# A nanobody against the helical face of an SCP2 domain

A single histidine offered the only aromatic ring at this site, on a largely helical surface of small hydrophobic residues and acidic side chains. It belonged to our target, an SCP2 domain-containing protein from an unclassified Mycolicibacterium, possibly represented here by just one domain.

Here is the target: MPAFTEPGELRRYVGAVFEHALADDDLGPKLSGLGIVLRMVTTDPDDQLTVDLTNKVVGTEDTTPNTTMHLSSETANGFWQGKVNIQAAMARRKVKVDGKLAPLMGLLPAARQLFPVYVDVLRGEGRTDLIVD

And here is the starting nanobody: QVQLVESGGGLVQPGGSLRLSCAASGSIKKFLRVGWYRQAPGEQRESVASMLFSGFTRYADSVKGRFTISRDNAKNTVALQMNSLKPEDTAVYYCHARRGKRNSVSEYWGQGTQVTVSS

In silico complex, binder last:
């Protein structure tokens, strides 16, 4: 069953996490130093979100990504709660990455620190149905 | 160690307006979510309005169209404009904020400001 029910939830939840992290005095510089312009392309429903980590811009459709991730909304929801091992998901073809894979793996330590932030966003947006134990 | 201080409460007649303000001791740009809760005597505290860092807002159904949350990052303030007030809006109103930290989320509350809607 799809995690997100309509387009726009990717930006609303995952976008909020990136905006918060990029504003952080510690995580922000670490993220911007990775040299990544990440586009997440999701299915079920079809949606996308581009994050220019270098310039700290979230939701910039006009910027050409250097790294693109393809995954379902269910996989994205699971990932941001620490329930998806990204390497295993790639091996199972649940996640496909085009572009700078090694720098993208550098994002993972910061992402792990943000899992409680994502859960808090879901809770505050009335989507406790998406929280996975 | 963030402090939140509410102001702007008071007594108003039905149909009137009030603007609540919440001053933060630190930069509100660091908050994941800011908002307002209220609690009437004998009732549970309920969310009234909130705003994510990104600007997305949510409102309780009972206040939609009447209340507007806003923020001023330069002044480190969050406001609640309350129009068309009803006796049912009588409550203590609390400023609320949540901030993401490494591996956790912290929350902060103000001490509250009384709003009374009465003839």
């Amino acid at each position: 069953m799809p995690a997100f029910t309509e387009p726009g939830e990717l930006r609303r939840y995952v976008g909020a996490v990136f905006e918060h992290a990029l504003a952080d005095d510690d995580l922000g510089p670490k993220l911007s130093g990775l040299g990544i312009v990440l586009r997440m392309v999701t299915t079920d429903p079809d949606d996308q979100l581009t994050v220019d980590l270098t310039n700290k811009v979230v939701g910039t459709e006009d910027t050409t990504p250097n790294t693109t991730m393809h995954l379902s909304s269910e996989t994205a929801n699971g990932f941001w709660q620490g329930k998806v091992n990204i390497q295993a998901a790639m091996a199972r073809r649940k996640v496909k990455v085009d572009g700078k894979l090694a720098p993208l793996m550098g994002l993972l330590p910061a992402a792990r620190q943000l899992f409680p932030v994502y859960v808090d966003v879901l809770r505050g947006e009335g989507r406790t149905d998406l929280i996975v134990d | 160690q963030v402090q939140l201080v509410e102001s702007g409460g008071g007594l108003v007649q039905p149909g009137g307006s009030l603007r609540l303000s919440c001053a933060a001791s630190g930069s509100i740009k660091k908050f994941l979510r800011v908002g307002w809760y209220r609690q009437a005597p004998g009732e549970q505290r309920e969310s009234v309005a909130s705003m994510l860092f990104s600007g997305f807002t949510r409102y309780a159904d009972s206040v939609k169209g009447r209340f507007t949350i806003s923020r001023d990052n330069a002044k480190n303030t969050v406001a609640l404009q309350m129009n068309s007030l009803k006796p049912e809006d009588t409550a203590v109103y609390y400023c609320h904020a949540r901030r993401g930290k490494r591996n956790s989320v912290s929350e902060y509350w103000g001490q509250g400001t009384q709003v009374t809607v009465s003839s």

Every structure and binding effect that follows was a computed prediction and could be mistaken. Residues were numbered sequentially along each chain, with no antibody numbering scheme. A script chose the mutations, and each design was built on and compared with the best so far, which I'll call the current lead.

## Across the helical face

We began with R33T+L52S+V105L. Assuming the binder acquired all three, the complex was predicted to be far less stable, and the starting design stayed. The binder's Arg33 had formed a salt bridge with the target's Glu125, its Leu52 had rested on Val121 and Glu125, and its Val105 on Pro116, Val117 and Asp120. No reliable pose emerged afterward. Losing an ion pair and hydrophobic bulk could have been costly, but no single mutation could be blamed.

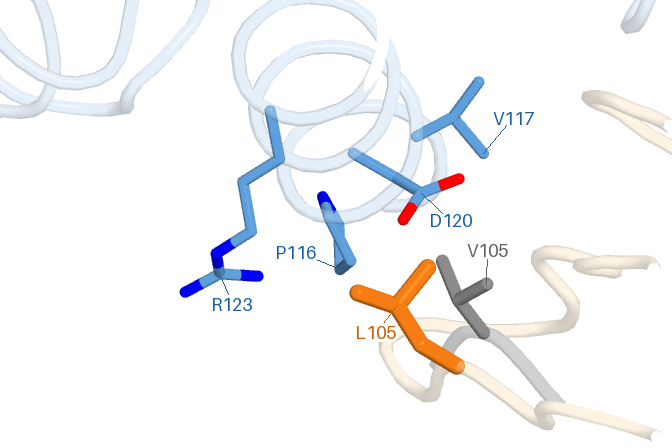
V105L is shown near the target's Pro116, Val117, Asp120 and Arg123, with the old side chain gray, the new one orange and target residues blue. In every panel, a dashed line is a polar contact in that particular model; the text goes by what most predictions agree on, which may be fewer bonds.

In CDR2, the F53N variant was a predicted affinity-enhancing change and became the current lead. The phenylalanine had lain against the target's Glu19, His20 and Ala23. Asparagine instead settled on Ala16 and hydrogen-bonded to its backbone, while the binder's Leu52 also reached that alanine. Alanine leaves a helix backbone fairly accessible, which may have favored a compact amide.

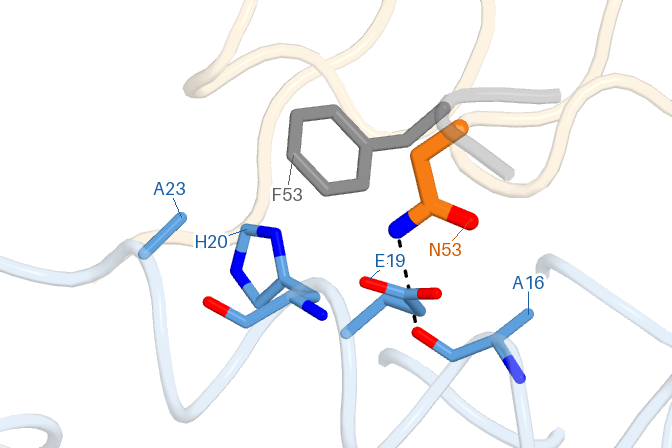
F53N is shown with the target's Ala16, Glu19, His20 and Ala23.

Per the model, G100F in CDR3 moved binding upward, and we carried it forward. Glycine had offered a backbone hydrogen bond to the target's His20. Phenylalanine gave that up and covered Pro116, Val117 and Asp120. Burying the nonpolar proline and valine plausibly outweighed the lost bond and some lost packing by the binder's Leu52, Arg98 and Val105.

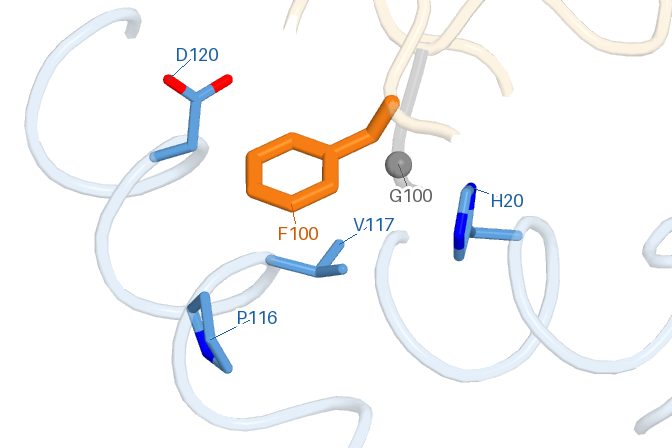
G100F is shown with the target's His20, Pro116, Val117 and Asp120.

## CDR2 beside the target's Arg12 and Ala16

F56S rendered the binder more potent in the prediction, and it joined the current lead. The ring had leaned on the target's Arg11 and Arg12. Serine kept contact with Arg12 and added a hydrogen bond to Glu125. Nearby, the binder's Ser54 bonded to the backbone of Arg12, and both Ser54 and Leu52 gained contact with Ala16, although the binder's Thr57 lost a backbone bond to Arg12. Removing the ring may have let the loop sit closer.

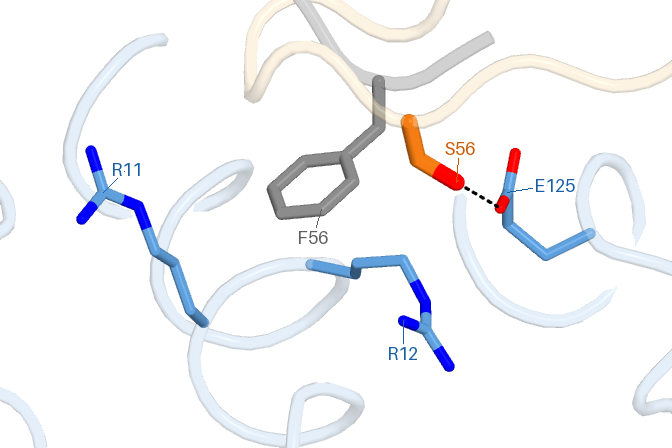
F56S is shown with the target's Arg11, Arg12 and Glu125.

It seemed that S56N, at the same position, left predicted affinity far lower, so serine stayed. The local contacts hardly explained this: asparagine kept the bond to the target's Glu125 and traded packing on Arg12 for a bond to its backbone. Farther away, though, the binder's Arg33 abandoned Gly124 and Glu125 for Asp120, and its Leu52 left Ala16. The cost may have come from that rearrangement.

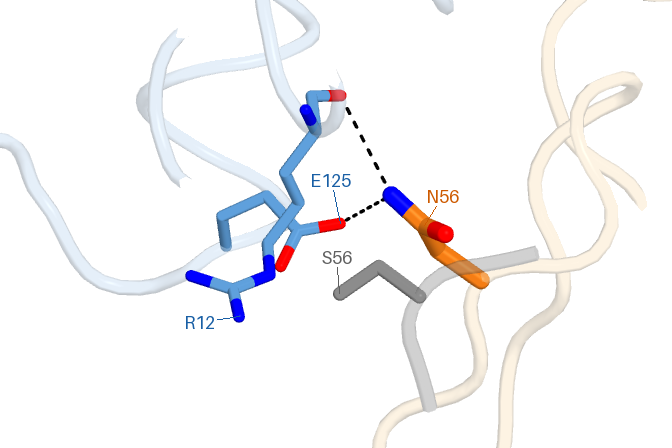
S56N is shown with the target's Arg12 and Glu125.

With N53D, the complex was expected to be much less stable, and we kept asparagine. Its amide had bonded to the backbone of the target's Ala16 and lain against Glu19, whereas aspartate yielded no trustworthy pose. The two are nearly the same shape, but aspartate cannot donate a side-chain hydrogen bond, and its charge would probably repel Glu19.

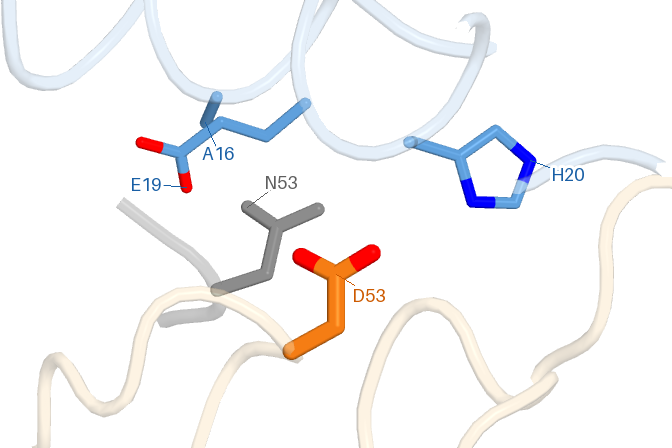
N53D is shown with the target's Ala16, Glu19 and His20.

## CDR3 over the target's Pro116

The F100M variant was computed to be roughly affinity-neutral, leaving phenylalanine in place. Methionine covered the same target residues, Pro116, Val117 and Asp120, and recovered the backbone bond to His20. The binder's Lys101 also gained salt bridges to Asp24 and Asp26, without any net benefit. I took this to mean that the patch accepted hydrophobic bulk with or without a ring.

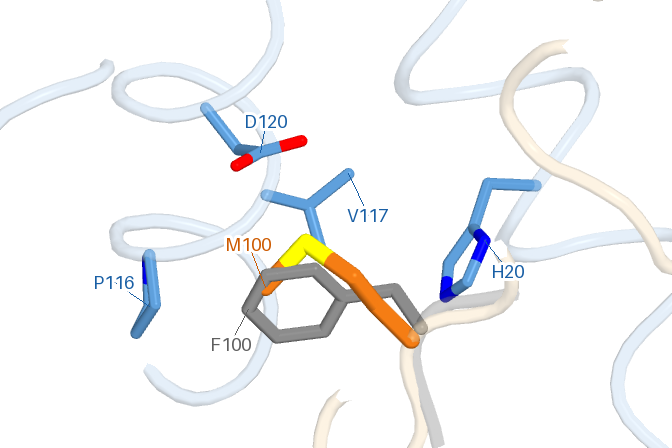
F100M is shown with the target's His20, Pro116, Val117 and Asp120.

Modelled binding after N103D moved neither up nor down to speak of, and the current lead stood. The binder's asparagine had only grazed the target's Gln113 and Pro116, and aspartate made no lasting contact. A charge this peripheral could presumably stay in water at little cost.

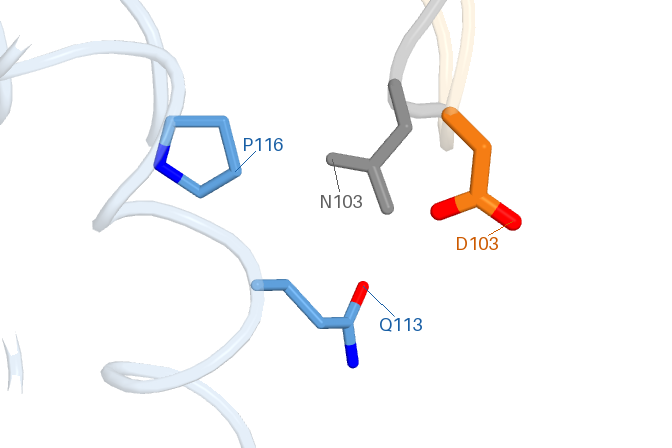
N103D is shown with the target's Gln113 and Pro116.

## Around the target's charged residues

K30E, in CDR1, rendered the binder far less potent by prediction and was dropped. Lysine had formed a salt bridge with Asp25 in a target loop, and with glutamate the complex had no dependable pose. The likely reason was that an attraction had become a repulsion.

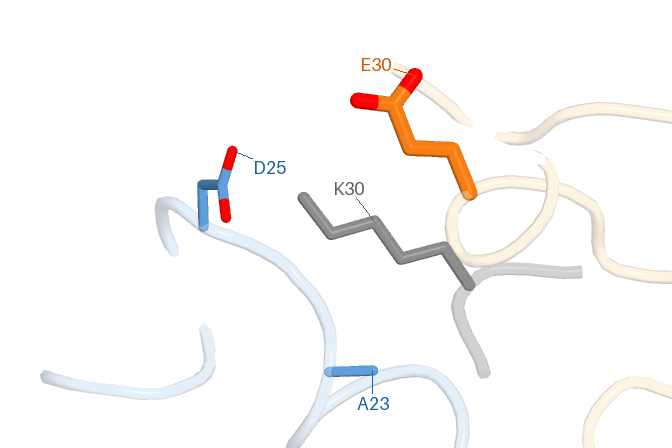
K30E is shown with the target's Ala23 and Asp25.

It appeared that S54D left computed affinity much lower, so we retained serine. That CDR2 residue had nestled against the target's Arg12 and Ala16 and bonded to the arginine's backbone. Aspartate produced no credible pose. An acid might look attractive beside an arginine, but the bond had been to backbone, and a carboxylate pressed against the helix would probably shed water without compensation.

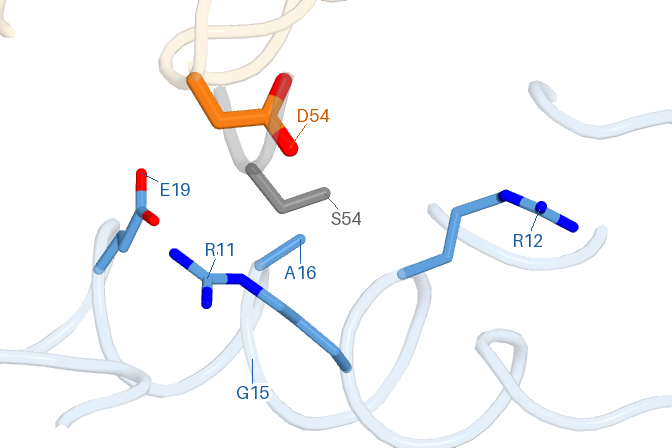
S54D is shown with the target's Arg11, Arg12, Gly15, Ala16 and Glu19.

Once the binder acquired R98T in CDR3, the predicted complex was far less stable, and arginine stayed. Its salt bridge to the target's Asp120 gave way to a hydrogen bond and packing from threonine, and the pose shifted. The binder's Arg33 switched from Glu125 to Asp120, while its Leu32 left Val121 and its Leu52 left Ala16. Arg33 may have been filling the vacancy at the expense of its own pairing.

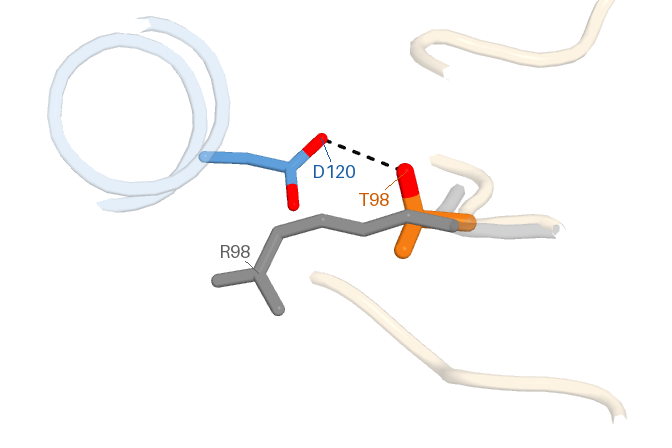
R98T is shown with the target's Asp120, the old binder laid onto the new pose.

The R98K variant was a predicted affinity-reducing change, though a less drastic one, and was set aside. Lysine preserved the salt bridge to the target's Asp120, and the binder's Lys101 gained one to Asp26, but its Ser54 lost the bond to Arg12. Positive charge apparently did only part of the job. Arginine's reach and broad, flat tip may have held the geometry better.

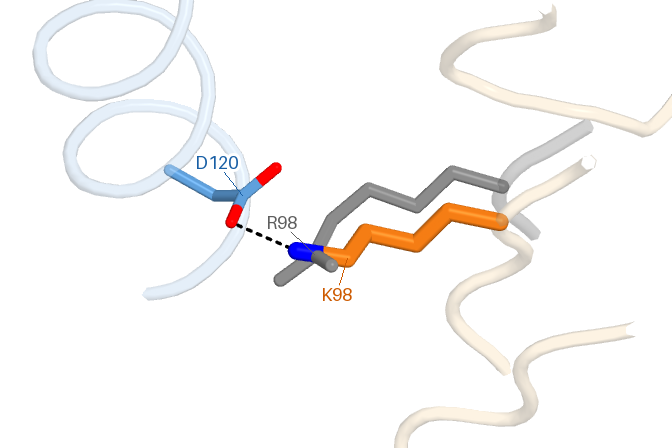
R98K is shown with the target's Asp120.

## Along the target's Gly15 and Ala16

In the model, K29R+S54T+S56N moved binding upward, and all three entered the current lead. The binder's position 29, in CDR1, only brushed the target's Ala23 before and after. Threonine at 54 gave up serine's contacts with Arg12 and lay over Gly15 and Ala16. Asparagine at 56 rested on Arg12 without serine's bond to Glu125, and the binder's Leu52 also reached Arg12. No one mutation could take the credit. Since S56N alone had fared so poorly, its effect evidently depended on the accompanying changes.

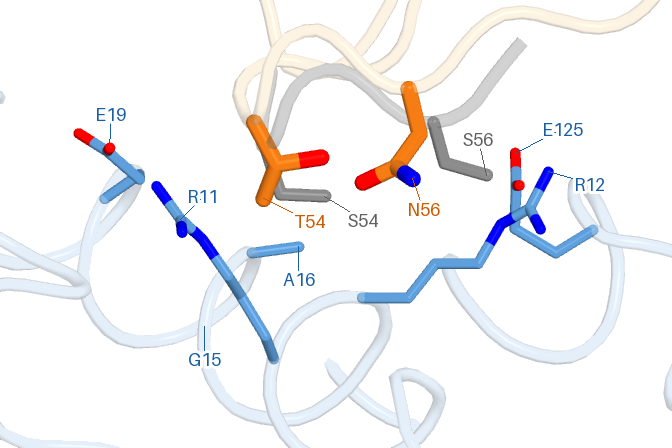
S54T and S56N are shown with the target's Arg11, Arg12, Gly15, Ala16, Glu19 and Glu125.

N53Y was predicted to render the binder far less potent, so asparagine remained. In place of the amide's backbone bond to the target's Ala16 and its contact with Glu19, tyrosine gave no convincing pose. Phenylalanine had also trailed asparagine here, suggesting that a large ring kept the loop from approaching the helix.

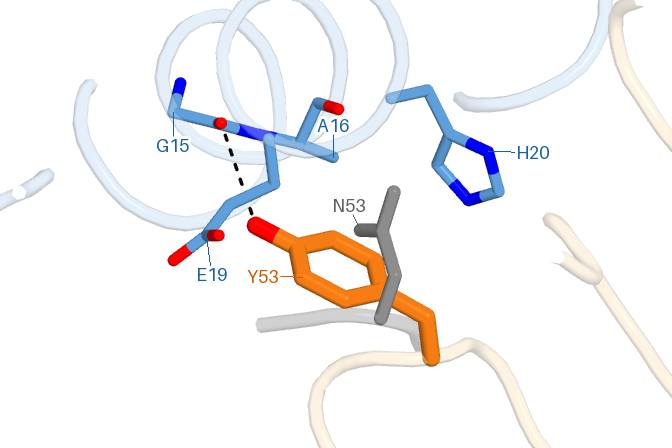
N53Y is shown with the target's Gly15, Ala16, Glu19 and His20.

It seemed that T54H left modelled affinity lower, and threonine stayed. Histidine kept contact with the target's Ala16, left Gly15, and both touched Arg12 and bonded to its backbone. The binder's Asn56 and Phe100 gained hydrogen bonds too, so the contacts did not readily account for the decline. Perhaps a smaller side chain simply fitted this shallow spot better.

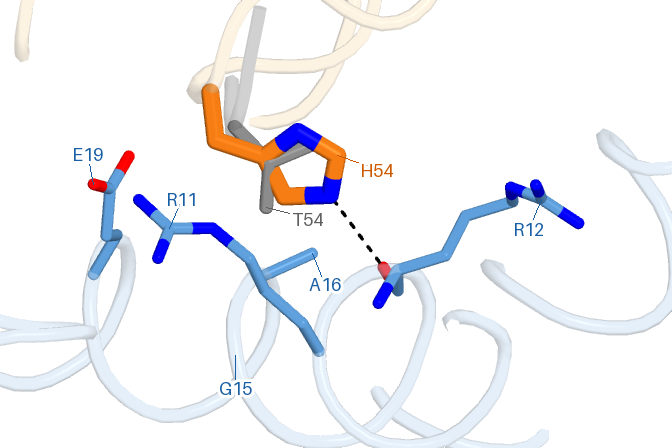
T54H is shown with the target's Arg11, Arg12, Gly15, Ala16 and Glu19.

## What this surface asked of a binder

The best design carried K29R+F53N+S54T+F56N+G100F. It was predicted to bind far better than the start, with a confidently modelled interface.

Its sequence was: QVQLVESGGGLVQPGGSLRLSCAASGSIRKFLRVGWYRQAPGEQRESVASMLNTGNTRYADSVKGRFTISRDNAKNTVALQMNSLKPEDTAVYYCHARRFKRNSVSEYWGQGTQVTVSS

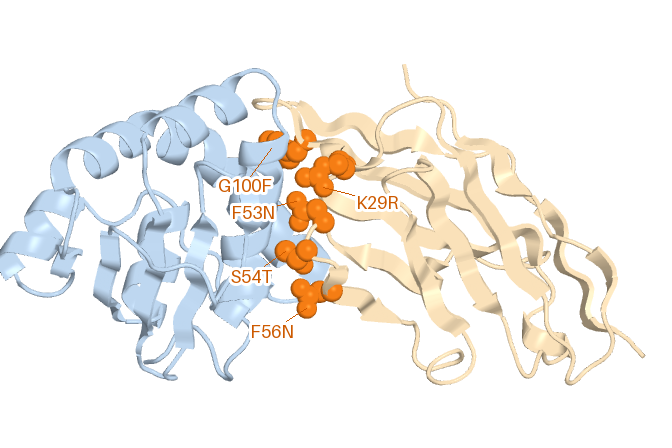
The whole final complex is shown with the target pale blue, the binder pale orange and the side chains that differ from the start as orange spheres.

So what did the predictions favor? They favored positive partners for the target's acids: the binder's Lys30 for Asp25, and Arg98, in preference to lysine, for Asp120. The binder's Arg33 paired with Glu125, though it was never tested alone. They also favored a bulky hydrophobic residue, phenylalanine or methionine, at binder position 100 over the target's Pro116 and Val117, with the binder's Leu32 and Leu52 covering Val121.

Along the target helix from Arg12 to Glu19, they favored compact, neutral, polar side chains: asparagine at binder position 53, serine or threonine at 54, and serine or asparagine at 56, the latter only in combination with K29R+S54T. They argued against acids at binder positions 30, 53 and 54, against rings at 53, 54 and 56, and against assuming that an extra hydrogen bond meant a better design.